Side-chain swaps in a nanobody against a DUF4129 domain-containing protein

The target is a DUF4129 domain-containing protein from Candidatus Lokiarchaeota.

Target sequence: MAKKKKGKSTGQSFDLSGKLKNIQTLVLTKRPKEAIAYQYMLFTMICGMKYREAKHPSQSIRDFAMTMVRNHSLNPANVYPFVQEVEHIIYGGRQPDNEAYQRSLERFGEVFREITGKKLPKL

Starting nanobody, numbered sequentially like the target: QVQLVETGGGLVQAGGSLRLSCVASGGTSSIFKMGWFRQAPGKERDFVAGITFAGNTPYYQDSVKGRFTISRDNAKNTVYLQMNSLKPEDTAVYYCKADIPSSSEYGVAIDVWGRGTLVTVSS

All structures and effects here are computational, with prediction rather than experiment deciding each outcome.

Introduced into the starting design, D99E+Y106N produces a predicted gain in binding. Binder E99 keeps the salt bridge to target K50. Y106 lay against target L16, S17, L20 and P121, whereas N106 touches D15 and L16 and hydrogen-bonds to the L16 and S17 backbone. These bonds may explain the gain, though neither swap is tested alone. This variant becomes the parent, the best design so far.

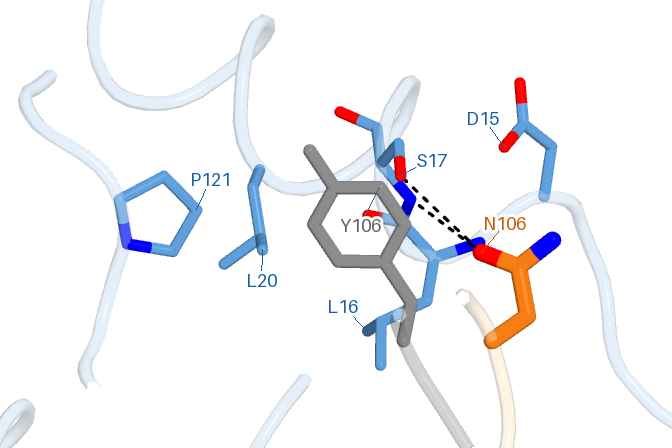
Y106N near target D15, L16, S17, L20 and P121, with old side chains gray, new ones orange and target residues blue. In every panel, a dashed line is a polar contact in that particular model; the discussion ignores those that don't recur across predictions.

With A54M+P101T, affinity will probably fall sharply. In the parent, CDR2 residue A54 only grazes target R113, while P101 in CDR3 rests on target G117 and K118. The variant cannot be placed reliably, so its contacts offer no explanation.

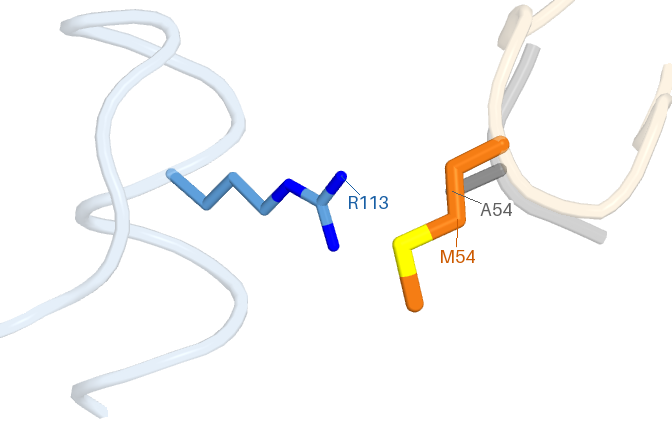
A54M near target R113, overlaid on the parent's pose.

Predicted affinity following K33N+Y59N turns out far lower. Both original residues hydrogen-bond to the backbone of target S73; K33 also pairs with target E114, and Y59 covers target S73 through P76. No dependable pose emerges, perhaps because asparagine lacks both the lysine's charge and the ring's breadth.

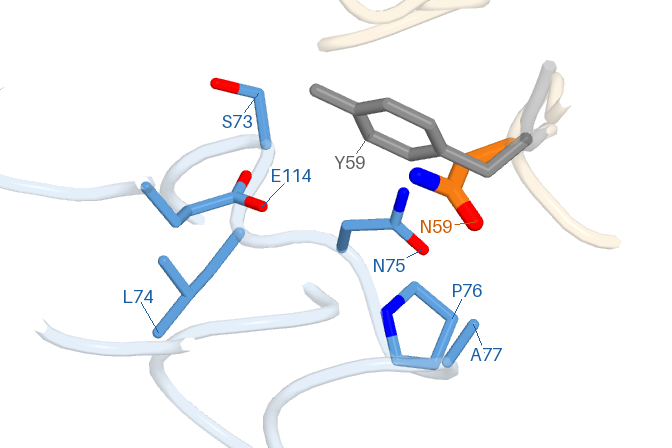
Y59N near target S73 to A77 and E114, overlaid on the parent's pose.

Introduced into the parent, F32R+Y59E causes a large predicted loss in binding, leaving the complex uncertain. F32 in CDR1 lay against target E114 and G117. Two contacting rings give way to flexible, charged side chains, and either loss could matter.

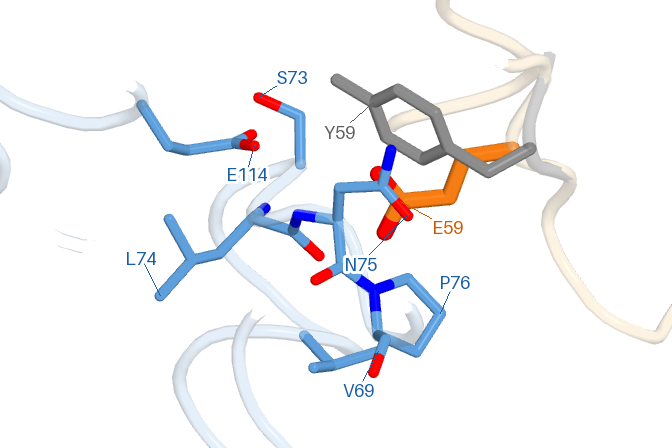
Y59E near target V69, S73 to P76 and E114, overlaid on the parent's pose.

In the event of T52S+E105D, affinity will probably stay about the same. Serine keeps the hydroxyl through which CDR2 position 52 bonds to target N75. E105 only brushed target S17 and K118, and D105 still brushes K118. The parent is retained.

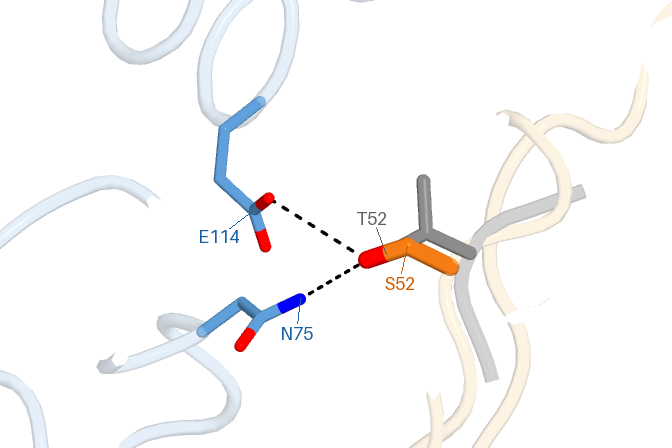
T52S near target N75 and E114.

Modelled affinity following N106D+G107F is much lower, and the binder's placement is unresolved. Aspartate removes the amide that may secure position 106 to the target backbone and brings negative charge near target D15. Phenylalanine replaces a flexible glycine that skims target T116 and K118. Either could disturb CDR3.

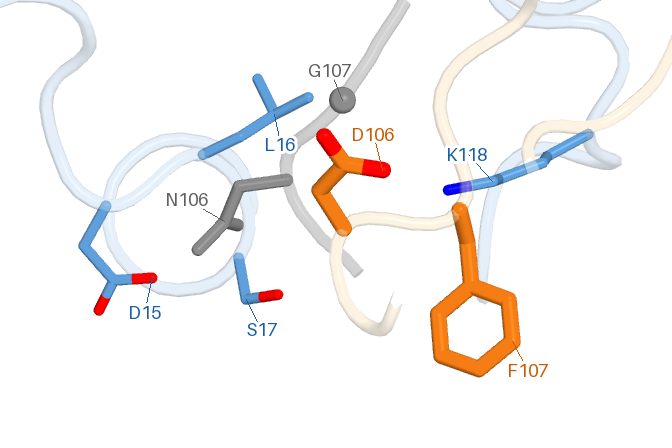
N106D+G107F near target D15, L16, S17 and K118, overlaid on the parent's pose.

G107Y+D111Q produces a predicted loss in binding. Y107 finds no lasting contact. Q111 still touches target K50 and bonds to its backbone, but the salt bridge is gone, and binder K33 now lies near that like-charged lysine. Binder F32 and N106 also lose contact with target E114 and D15, respectively. Poorer charge balance may contribute.

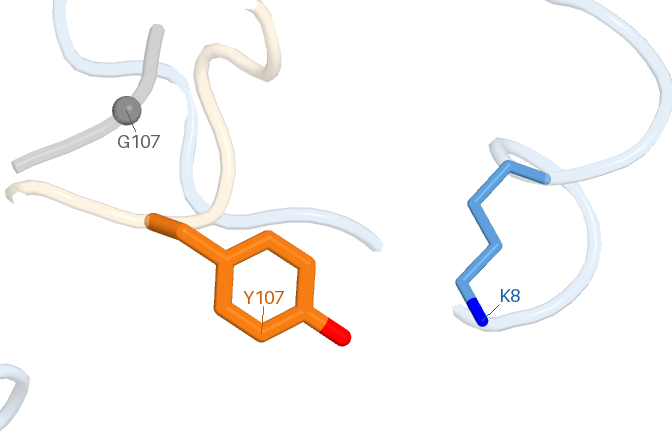
G107Y with target K8.

With K97N+S102W+E105D, affinity is expected to drop steeply, and no trustworthy pose remains. Binder K97 sat near the like-charged target K50, and S102 bonded to target K118 through its backbone. Since E105D was tolerated earlier, suspicion falls on the other swaps.

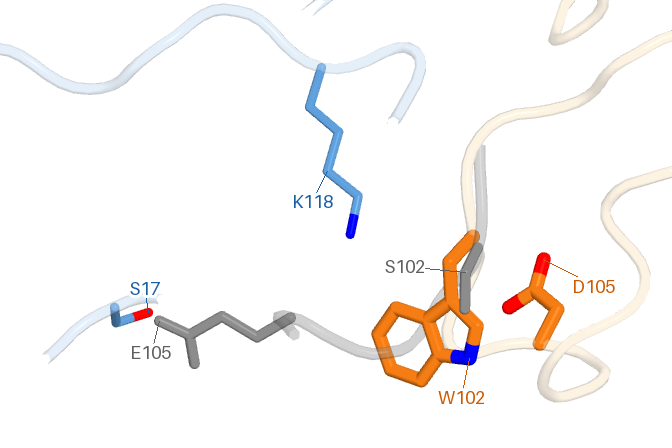
S102W+E105D near target S17 and K118, overlaid on the parent's pose.

Computed affinity following T57G+S102Y turns out far lower, again without a reliable complex. T57 in CDR2 had only marginal contact with target N75. A second aromatic residue at binder position 102 suggests that bulk disturbs the loop, although the added glycine could also loosen CDR2.

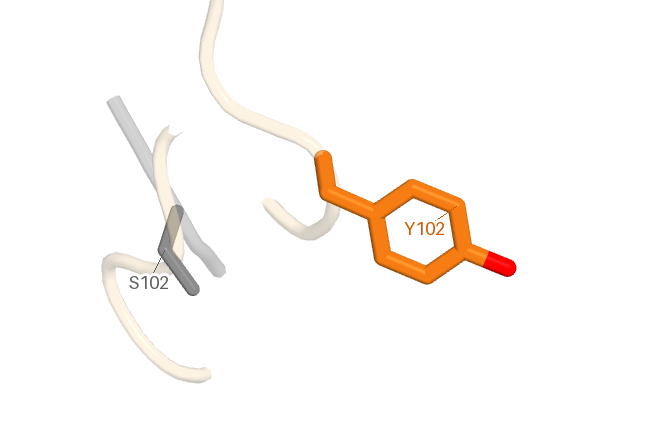
S102Y overlaid on the parent's pose, with no target residue close enough to draw.

Introduced into the parent, S104E+N106M brings a large predicted loss and an uncertain pose. S104 bonded to target K118 through its backbone, which glutamate could in principle also do. Methionine, however, cannot reproduce an amide's hydrogen bonds beside target L16 and S17, making it a plausible cause.

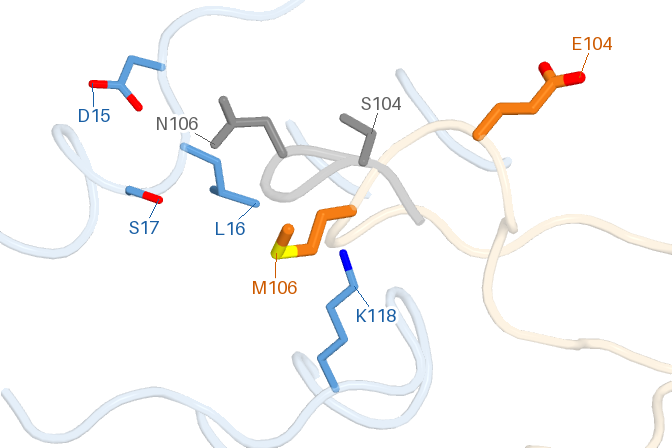
S104E+N106M near target D15, L16, S17 and K118, overlaid on the parent's pose.

In the event of Y59R+N106T, affinity will probably decrease greatly. The binder has no well-defined position after losing its ring over target S73 through P76 and its amide beside L16 and S17. Every replacement of either residue has accompanied a large predicted loss, though always alongside another swap.

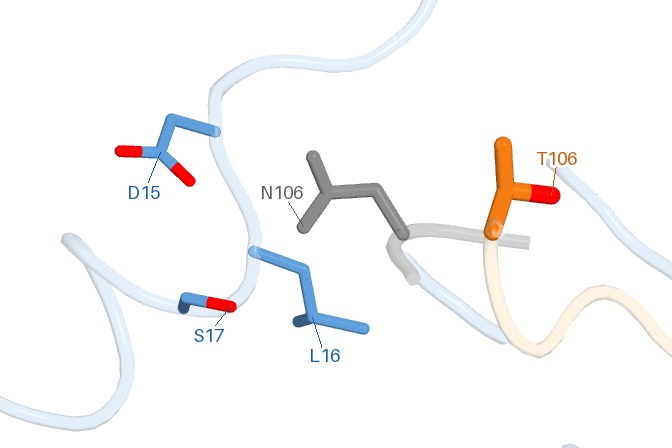
N106T near target D15, L16 and S17, overlaid on the parent's pose.

Predicted affinity following K33P+P101N is far lower, with the docking unresolved. Proline can supply neither the salt bridge to target E114 nor lysine's bond to S73, and may distort CDR1. The effect of asparagine beside target G117 and K118 cannot be separated from this.

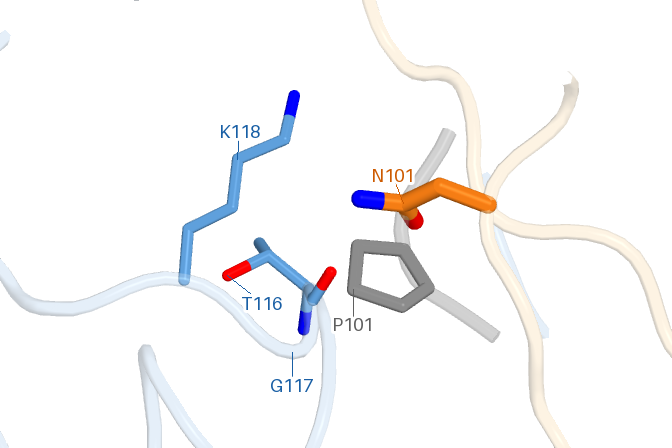
P101N near target T116, G117 and K118, overlaid on the parent's pose.

P101Y+G107Y+D111E produces a steep predicted loss in binding and no credible pose. Glutamate preserves the charge that paired with target K50, so the likelier difficulty is two large rings replacing compact CDR3 residues beside target T116 through K118.

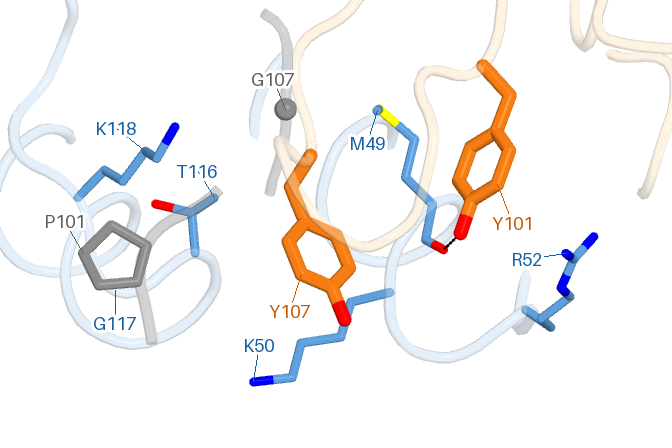
P101Y+G107Y near target M49, K50, R52 and T116 to K118.

With F32Y+P101L, affinity will probably decrease sharply, although a pose persists. Y32 adds hydrogen bonds to target K50 and the E114 backbone, while L101 keeps target G117 but loses K118. Binder F47 gains target H72, but Y59 leaves target P76 and A109 loses its backbone bond to K50. These mixed changes do not readily explain so large a drop.

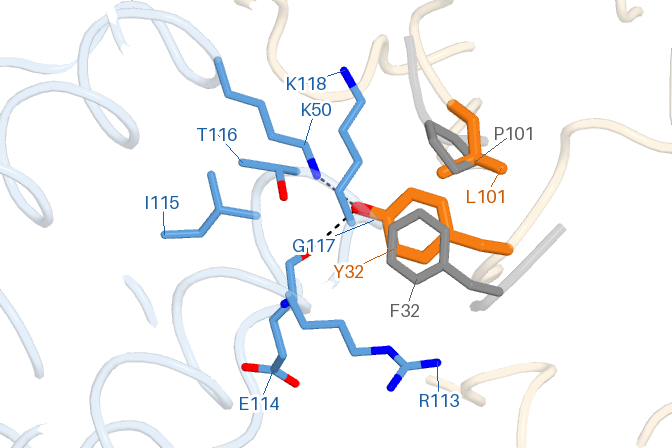
F32Y+P101L near target K50 and R113 to K118.

Modelled affinity following S104T+G107H turns out essentially unchanged, so the parent stays. T104 keeps the backbone bond to target K118, and H107, like glycine, only skims target T116 and K118. Binder N106 loses its D15 contact and its bond to L16 without evident net cost. Position 107 can therefore accommodate at least one ring.

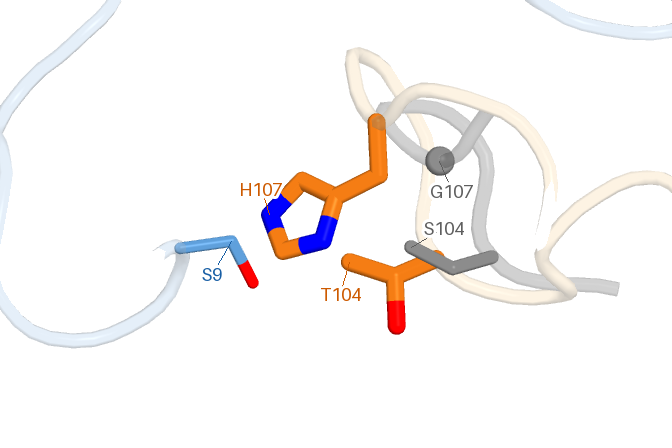
S104T+G107H with target S9.

Introduced into the parent, E99D+P101Q+D111I produces a predicted gain and is carried forward. The restored D99 both touches and pairs with target K50. Q101 hydrogen-bonds to the target G117 backbone, which proline cannot do, and I111 trades a salt bridge for packing against target K50 and Y51. Framework F37 gains target N71 and H72, and F32 shifts from E114 to I115, while binder contacts with P76 and R70 lapse. One acid may suffice for K50, but no swap can be credited alone.

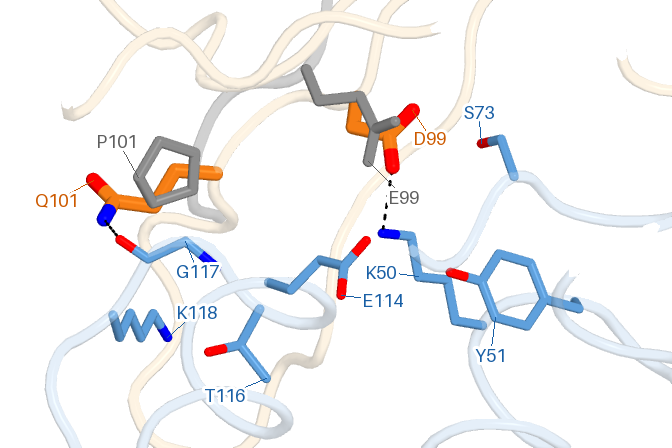
E99D+P101Q near target K50, Y51, S73, E114 and T116 to K118.

In the event of A109G+I111E, affinity will probably increase again, and both swaps are kept. G109 largely gives up alanine's contact with target K50. E111 leaves K50, stays against target Y51 and reaches H72 with a hydrogen bond, which may outweigh the lost packing. The smaller glycine could help the loop settle.

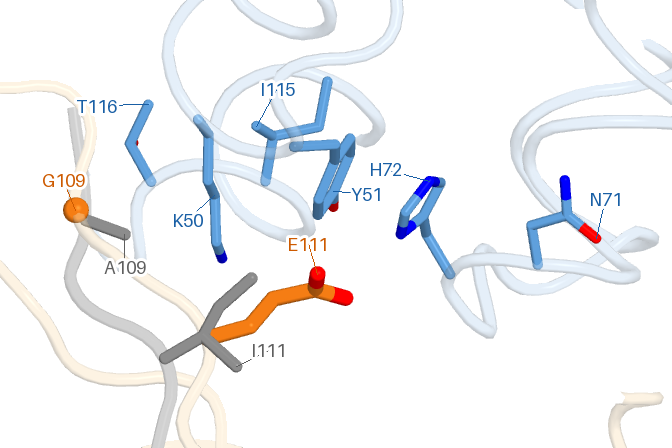
A109G+I111E near target K50, Y51, N71, H72, I115 and T116.

This last variant is the best overall, with a confidently modelled interface and predicted binding far better than at the start. It differs from the starting design by P101Q+Y106N+A109G+D111E.

Final sequence: QVQLVETGGGLVQAGGSLRLSCVASGGTSSIFKMGWFRQAPGKERDFVAGITFAGNTPYYQDSVKGRFTISRDNAKNTVYLQMNSLKPEDTAVYYCKADIQSSSENGVGIEVWGRGTLVTVSS

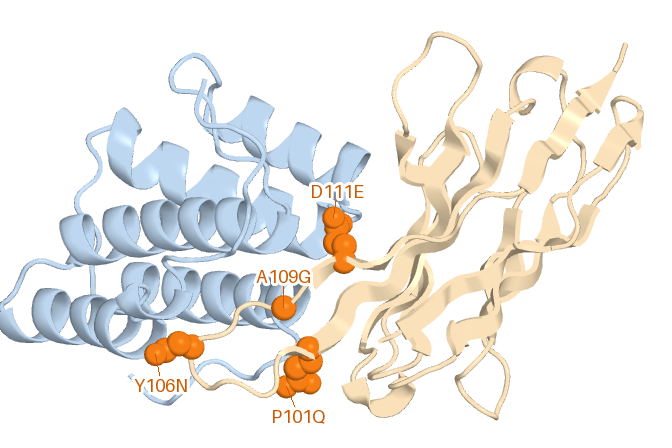
The final complex, with the target pale blue, the binder pale orange and side chains that differ from the start as orange spheres.

The predictions favor a CDR3 with an acid at 99 for target K50, glutamine at 101 against G117 and K118, and asparagine at 106 bonding to L16 and S17. Binder V108 supplies a nonpolar contact with target I46, M49 and K50, while glycine at 109 accompanies a glutamate at 111 that reaches Y51 and H72. Backbone bonds from binder 104 and 107 hold target K118, and binder K97 bonds to H72 and S73. Outside CDR3, the predictions favor keeping F32 against target I115 through G117, K33 paired with E114, Y59 over S73 and N75, and framework F37, D46 and F47 along R70 through S73.

Conservative swaps at binder 52, 104 and 105 appear tolerated. Changes to avoid, with the caveat that none is tested alone, are removing K33 or Y59, putting aspartate, methionine or threonine at 106, and placing aromatic residues at 102, phenylalanine or tyrosine at 107, or leucine or tyrosine at 101.